Designing a minibinder against a Flavobacterium DUF4440 protein

A histidine near the end of the target chain, able both to pack against rings and to form hydrogen bonds, marks this site on a DUF4440 domain-containing protein from Flavobacterium. The strands around it mix hydrophobic side chains with serines, glycine and scattered charges.

Target sequence: MRYLKFLFLGFFLMLSFNGNCQDKIVQQILDRLKAQQTCWNNGDLEGYLEFYAPLDSVRMIYSGGVVYGKNNIADFFKKYWPKERMGKLTMTDFVVEPLSKKDAFVSAKFSVEAPNGKNSSGQFSGIMRKINGLWYLYIDHSG

The binder has 63 residues in three helices and starts as: ERPFSEESLRRIRELFRRHWARWYPRLRELEAASGGSPAEQRAAIEEFRRIGDPEALLALLRQ

Folding the sequences together gives this model.
Amino acid sequence: MRYLKFLFLGFFLMLSFNGNCQDKIVQQILDRLKAQQTCWNNGDLEGYLEFYAPLDSVRMIYSGGVVYGKNNIADFFKKYWPKERMGKLTMTDFVVEPLSKKDAFVSAKFSVEAPNGKNSSGQFSGIMRKINGLWYLYIDHSG
Amino acid sequence: ERPFSEESLRRIRELFRRHWARWYPRLRELEAASGGSPAEQRAAIEEFRRIGDPEALLALLRQ
């Protein structure tokens, strides 16, 4: 009876944990993306850039082409998005679809309220990759 | 670095096609509401279509 109780409790916890793994992964990814958005809205470009995977193969795909590597992505943002141009970023309509334990598809609508009053909007889609226990932007695709 | 499996690439293609294509008409509506000229709106849509081609995106992901 005591061993059966432990087995049921342990088995129940494993089933509950397994049943919550997809929801936990989705919530972890949403929390990461929202934290990155907060960095942008605080004018913290360095903090924003920390959400990109520290890998040479990380890439940002945009209308002008593809930028490979976290350092090259950082240089892009420092050149084209200095603090006075960052404005307010809003992301809505999040979609998170786990592909595996370590890769997930993400999508969201975005808008930027520019300091000059000209707003822009578009589509973000990407792949989050789990590296050393944290979810990073591995593929950033926006237009 | 770890490449995407073929199964993951297949799912990524479907998800890009599903979610990117869904946003395409909405992007046009938002840009039209912002008051851009017809030429600017068409240019934005063509640019959005070009970077949203699922086969081109998958080719980049295989690199």

Nothing here is measured in an experiment; all structures and effects on binding are a model's predictions. Each design makes one or more replacements in the incumbent, the best binder so far, and is compared with it.

Problem: What follows from changing Arg26 to Glu in helix 1 and Ile51 to Phe in helix 2?

Solution: The calculation strongly favors the pair, and both replacements enter the incumbent. Arg26 has no steady partner, whereas Glu26 forms a salt bridge with target Lys109. Phe51 keeps the isoleucine's contacts and adds packing on target Ile61, His141 and Ser142. Complementary charge and a broader hydrophobic surface may both help, although binder Trp23 loses its hydrogen bond to target Gln123.

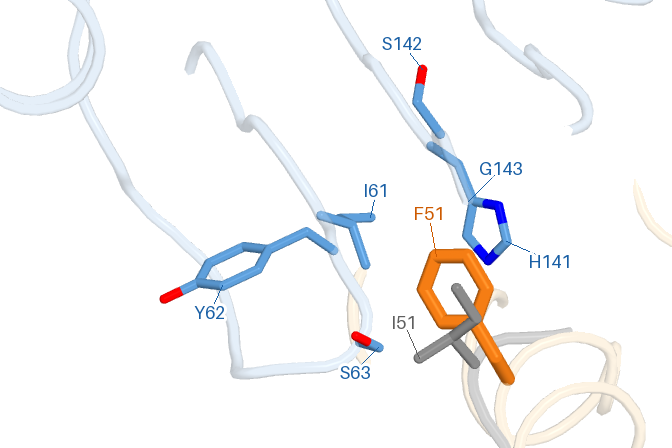
Ile51 to Phe near target Ile61, Tyr62 and His141, with the old side chain gray, the new one orange and target residues blue. Here and below, any dashes link polar atoms that lie close in one sampled model; the text counts only contacts that most of the models share.

Problem: How does Leu61 to Gln in helix 3 fare?

Solution: It is computed to be very unfavorable. Leu61 rests on target Ile139, and with glutamine the model cannot place the binder reliably. A polar amide probably makes a poor partner for that hydrocarbon side chain.

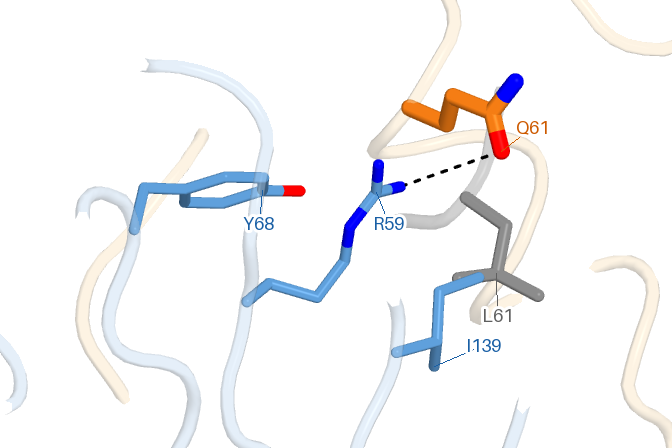
Leu61 to Gln, with target Arg59, Tyr68 and Ile139.

Problem: What does Phe16 to Tyr do in helix 1?

Solution: The calculation strongly disfavors it. Phe16 lies against target Ser125 and His141, but tyrosine retains only His141, and binder Phe51 loses contact with target Ser142. There may be too little room for the added hydroxyl.

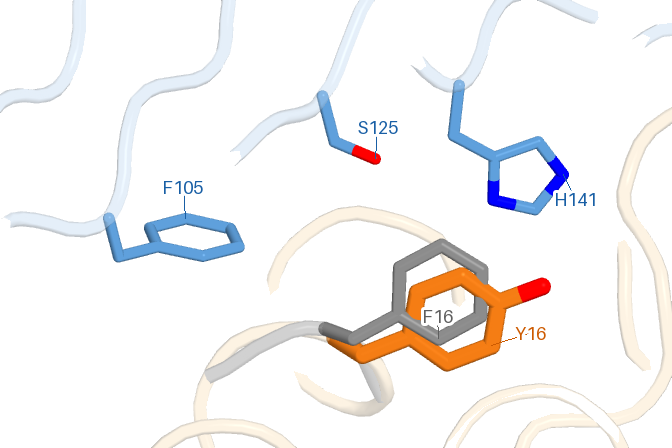
Phe16 to Tyr, with target Phe105, Ser125 and His141.

Problem: What if helix 1 takes both Ser8 to His and Trp20 to Arg?

Solution: This design is heavily disfavored by the calculation. In the incumbent, Ser8 grazes target Leu99 while Trp20 covers target Gln123 and His141. The new binding arrangement is uncertain. Losing the large ring is a possible cause, but the two replacements are not separated here.

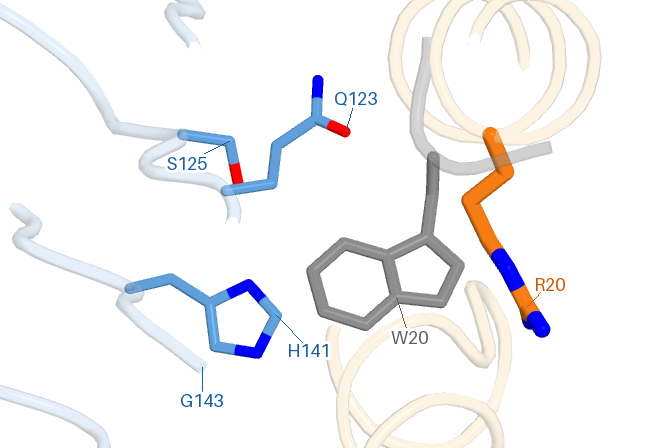
Trp20 to Arg, with target Gln123, His141 and Gly143.

Problem: How do Arg11 to Met, Trp20 to His and Leu27 to Tyr in helix 1 combine with Phe51 to Tyr in helix 2?

Solution: The set is computed to be highly unfavorable. Met11 cannot make arginine's hydrogen bond to the backbone of target Pro98, His20 only brushes the surface, and Tyr27 loses leucine's contact with target Gly122. Tyr51 stops packing on target Ile61, His141, Ser142 and Gly143. With losses at every position, blame cannot be assigned to one.

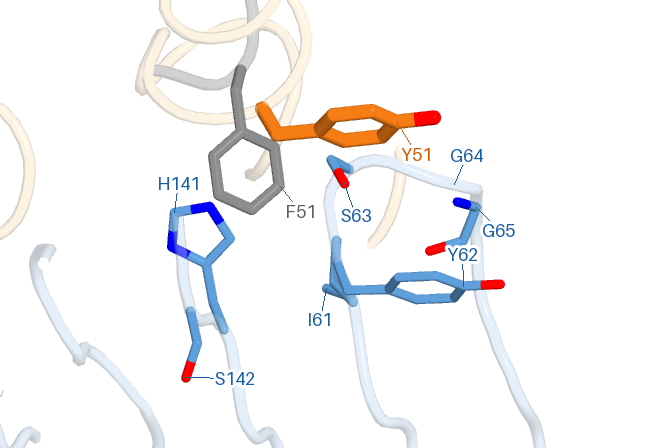
Phe51 to Tyr, with target Ile61, Tyr62, Ser63 and His141.

Problem: What is the effect of Arg2 to Asp in the binder's opening loop?

Solution: The calculation disfavors it by a wide margin. Arg2 makes a salt bridge with target Asp103 and a backbone hydrogen bond with target Arg129. With aspartate, no dependable complex emerges, plausibly because attraction to Asp103 becomes repulsion.

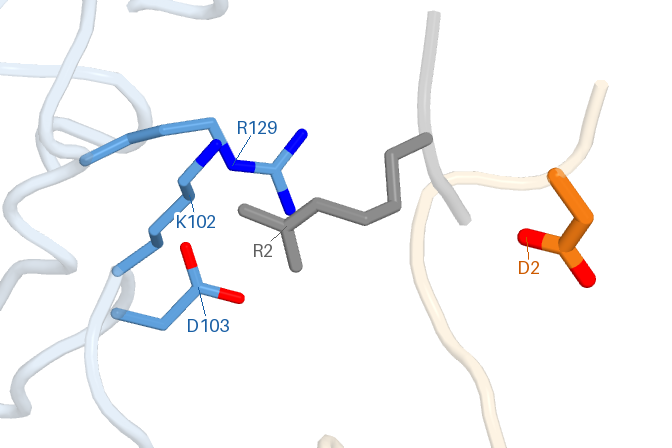
Arg2 to Asp laid onto the incumbent's pose, with target Lys102, Asp103 and Arg129.

Problem: What comes of Glu1 to Asp and Gly36 to Leu in loops, Trp20 to Arg in helix 1, and Leu57 to Phe in helix 3?

Solution: The combination is computed to be favorable, and all four carry forward. Asp1 exchanges contact with target Ser57 for packing on Leu55 and Tyr138, a hydrogen bond to Tyr138 and a salt bridge with Arg129. Arg20 leaves target His141, stays on Gln123 and hydrogen bonds to the Gly143 backbone. Phe57 packs against target Ile61, Ile139 and His141, a patch that leucine hardly reaches. Position 36 has no steady contact either way.

No replacement can claim the gain alone. Arg20 also appears in a disfavored design, so its value may depend on its companions.

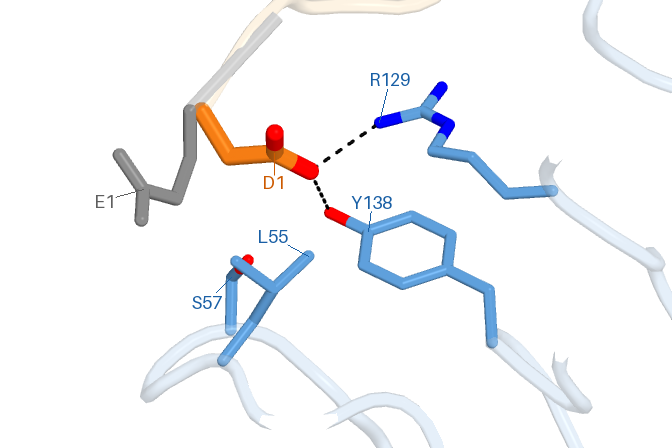
Glu1 to Asp, with target Leu55, Ser57, Arg129 and Tyr138.

Problem: Where do Arg11 to Gln and Arg20 to Ile, both in helix 1, leave the design?

Solution: It is disfavored by the calculation. Both positions still pack, but their hydrogen bonds to the target backbone at Pro98 and Gly143 disappear, perhaps for want of arginine's long reach. Binder Asp1 and Phe16 also lose contacts, though Glu47 gains a hydrogen bond to target Ser63.

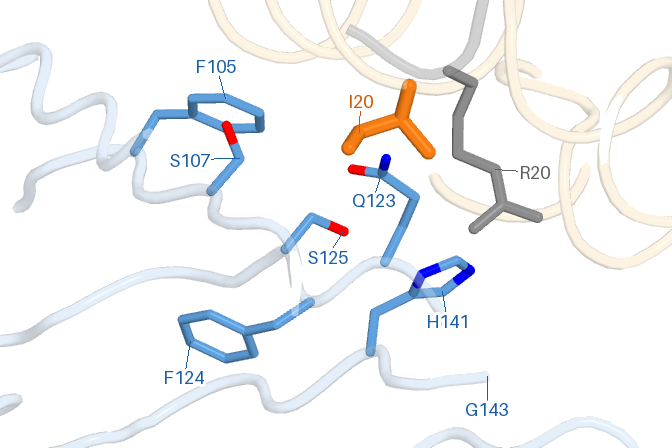
Arg20 to Ile, with target Gln123, Ser125 and Gly143.

Problem: What about Arg20 to Asn with Gln63 to Tyr at the binder's tail?

Solution: The computed effect is unfavorable. Asn20 still touches target Gln123 but lacks the bond to Gly143, while Tyr63 trades a hydrogen bond to target Tyr68 for packing on Arg59. Either missing bond could matter, as could packing lost at binder Asp1, His19 and Trp23.

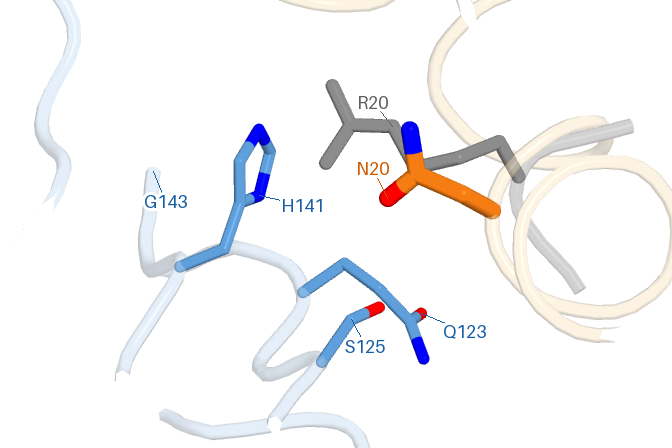
Arg20 to Asn, with target Gln123, His141 and Gly143.

Problem: How does the model respond to Glu47 to Leu in helix 2?

Solution: The replacement is computed to be very unfavorable. Glu47 only skims target Ser63, yet leucine leaves the binder's placement in doubt. So faint a contact does not explain the result.

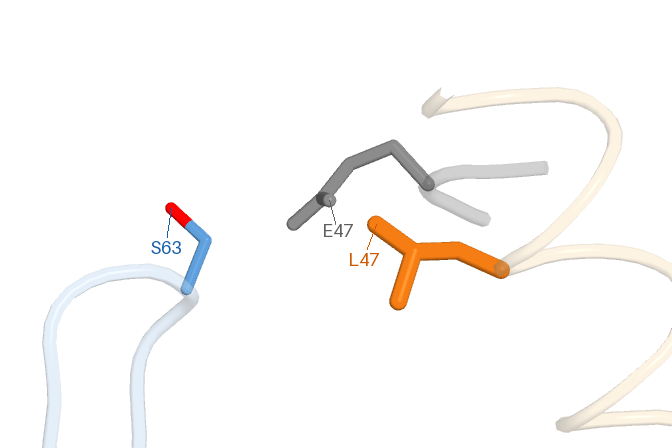
Glu47 to Leu laid onto the incumbent's pose, with target Ser63.

Problem: What does Ser8 to His in helix 1 do by itself?

Solution: The calculation is essentially indifferent, and the incumbent stays. Where serine scarcely reaches target Leu99, histidine packs against it and hydrogen bonds to its backbone. Binder Trp23 meanwhile loses the bond to target Gln123 that it has regained in the incumbent, which may offset this.

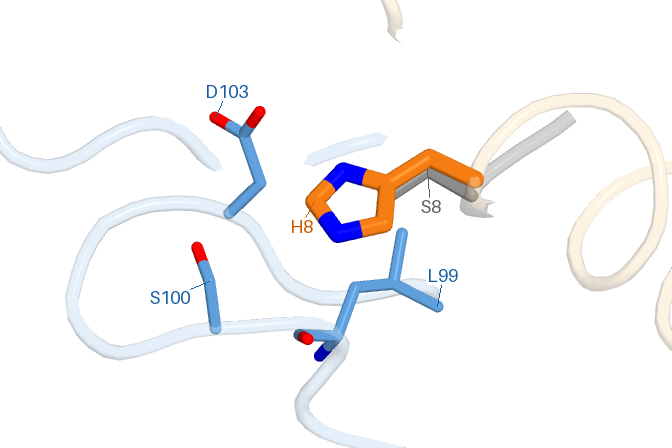
Ser8 to His, with target Leu99, Ser100 and Asp103.

Problem: What results from Phe51 to Gln in helix 2 and Leu60 to Phe in helix 3?

Solution: The pair is strongly disfavored by the calculation. Neither position keeps a steady contact: Phe51's broad packing around target His141 vanishes, along with Leu60's hold on target Arg59, Ile61 and Val66. Exchanging a central ring for an amide is a likely cost, though Phe60 may contribute.

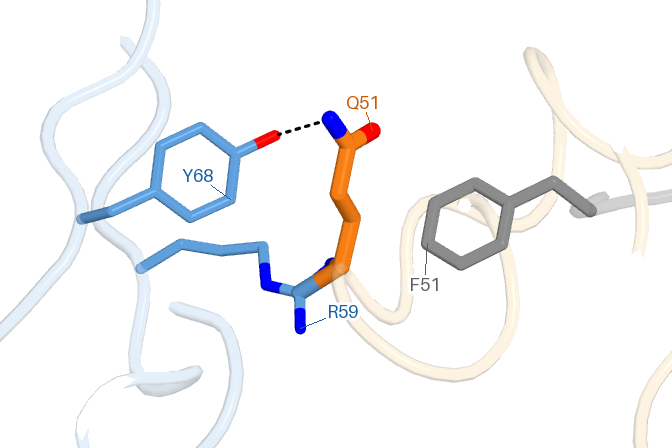
Phe51 to Gln, with the old binder laid onto the new pose beside target Arg59 and Tyr68.

Problem: What happens with Phe51 to Gly in helix 2 and Phe57 to Leu in helix 3?

Solution: Together they are computed to be highly unfavorable. Both rings lie against target Ile61 and His141, and without them the model finds no convincing fit. The smaller residues presumably leave that shared patch poorly covered, and glycine may also loosen the helix.

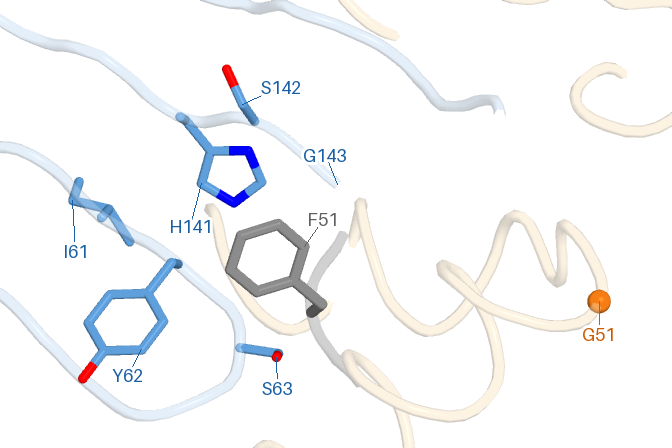
Phe51 to Gly laid onto the incumbent's pose, with target Ile61, Tyr62 and His141.

Problem: How does Arg2 to His in the opening loop compare?

Solution: It is computed to be roughly neutral and is not kept. Histidine gives up the salt bridge with target Asp103 but hydrogen bonds to Asp103 and Arg129, packs on Lys102 and avoids placing a positive charge beside Arg129. These exchanges appear to balance.

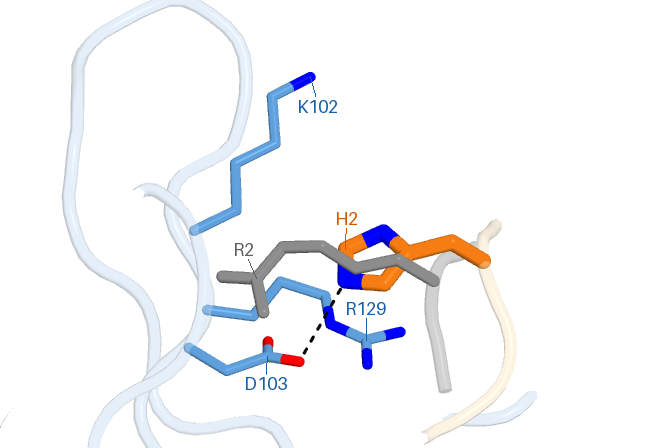
Arg2 to His, with target Lys102, Asp103 and Arg129.

Problem: What if Arg2 to Tyr in the opening loop joins Ile12 to Asp and Trp23 to Ser in helix 1, plus Phe57 to Glu in helix 3?

Solution: The calculation heavily disfavors this design. It yields no trustworthy arrangement from which to read new contacts. Ile12 normally meets target Leu99 and Ile127, and Phe57 meets target Ile61 and Ile139, so acids probably suit both places poorly. Arg2's salt bridge and Trp23's ring are removed too.

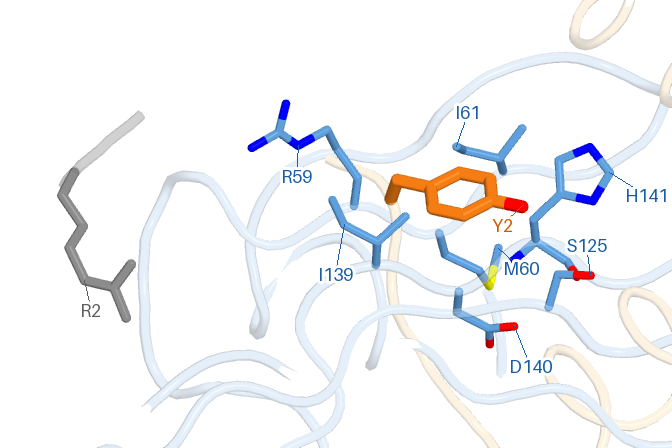
Arg2 to Tyr laid onto the incumbent's pose, with target Arg59, Ile61, Ile139 and His141.

Problem: How do Asp1 to Leu at the chain's start and Leu61 to Pro in helix 3 fare?

Solution: Their computed effect is very unfavorable. Leu1 loses aspartate's bonds to target Arg129 and Tyr138, and Pro61 meets target Ser57 and Tyr68 instead of Ile139. Proline may distort the helix, since binder Phe57 shifts off target Ile61 and binder Leu60 loses its backbone hydrogen bond to target Arg59.

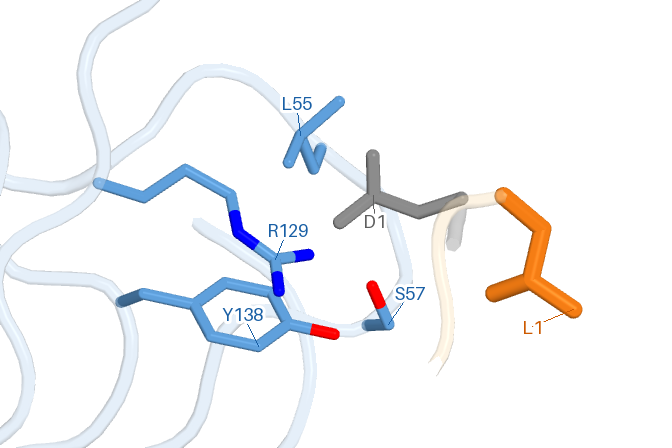
Asp1 to Leu, with target Leu55, Ser57, Arg129 and Tyr138.

Problem: What does Trp23 to Tyr do in helix 1?

Solution: It is favored by the calculation and joins the incumbent. Tyrosine keeps the packing on target Lys109, Gly122 and Gln123, without tryptophan's hydrogen bond to Gln123. Binder Glu26 now also packs on Lys109, perhaps because the smaller ring leaves room. The gain comes despite binder Asp1 losing its salt bridge to target Arg129 and its packing on Tyr138.

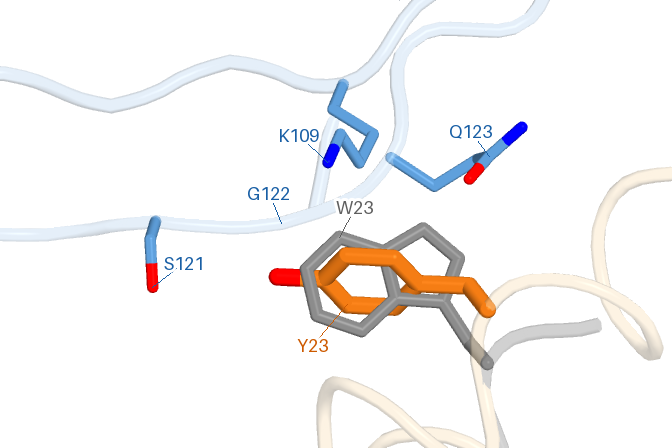
Trp23 to Tyr, with target Lys109, Gly122 and Gln123.

Problem: What follows when helix 1 takes Ser8 to His and Leu30 to Ala?

Solution: The calculation finds little difference, so the incumbent stands. His8 again packs on target Leu99 and bonds to its backbone, while Ala30 gives up a glancing contact with target Ser121. Neither seems to have much influence.

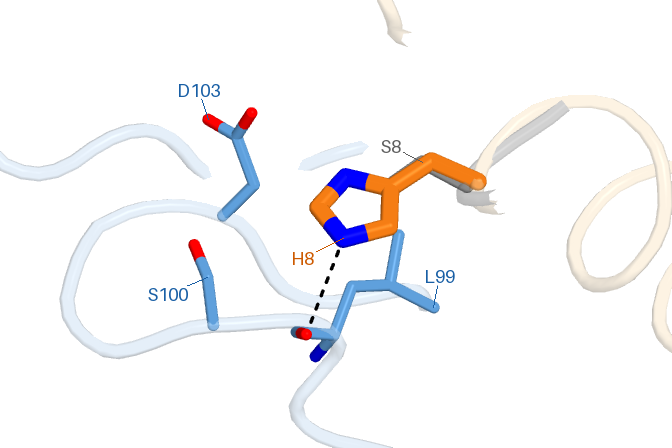
Ser8 to His beside target Leu99, Ser100 and Asp103.

Problem: What is the effect of Arg20 to Lys in helix 1 with Leu60 to Phe in helix 3?

Solution: The calculation strongly disfavors the pair. Lys20 keeps the bond to target Gly143 and adds packing on Gln123, and Phe60 preserves leucine's contacts with target Arg59, Ile61 and Val66. Binder Phe48 leaves target Gln123, while binder Arg11 gains a bond to target Leu99. These modest changes do not account for so large a penalty.

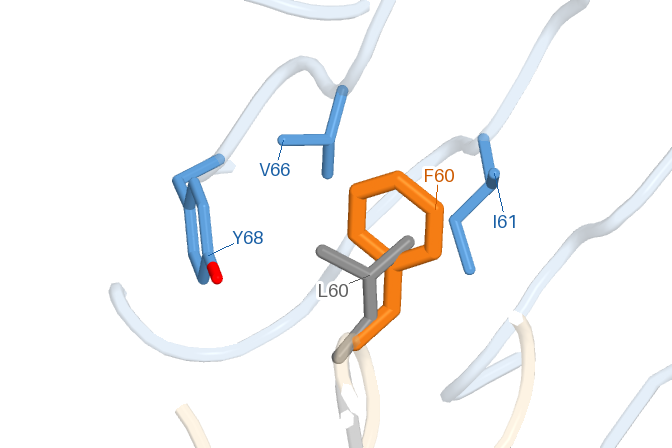
Leu60 to Phe, with target Ile61, Val66 and Tyr68.

The best design overall carries Glu1 to Asp, Trp20 to Arg, Trp23 to Tyr, Arg26 to Glu, Gly36 to Leu, Ile51 to Phe and Leu57 to Phe. The calculation strongly favors it over the start and predicts its interface with confidence.

Final sequence: DRPFSEESLRRIRELFRRHRARYYPELRELEAASGLSPAEQRAAIEEFRRFGDPEAFLALLRQ

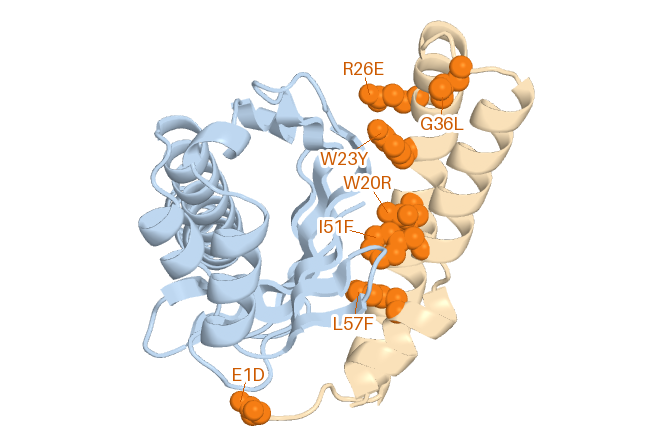
The final complex, with the target pale blue, the binder pale orange and side chains that differ from the start as orange spheres.

The predictions favor a binder that covers target Ile61, Ile139 and His141 with hydrophobic side chains: phenylalanines at binder positions 16, 51 and 57, and leucines at 60 and 61. Binder Phe4, Ile12 and Leu15 extend that cover toward target Ile127, Leu99 and Phe105. Single replacements support the choices at 16 and 61, while the evidence at 51, 57 and 60 comes from combinations.

Around this core, the predictions favor binder Tyr23 and Glu26 against target Lys109, and a hydrogen bond donor, arginine or histidine, at position 2 facing target Asp103. Binder Arg11 and Arg20 reach the target backbone in the best design, though neither is tested alone. The calculation argues against an acid at 2, a ring hydroxyl at 16, leucine at 47 and glutamine at 61, and against combinations that put acids, glycine or proline in the hydrophobic positions or phenylalanine at 60.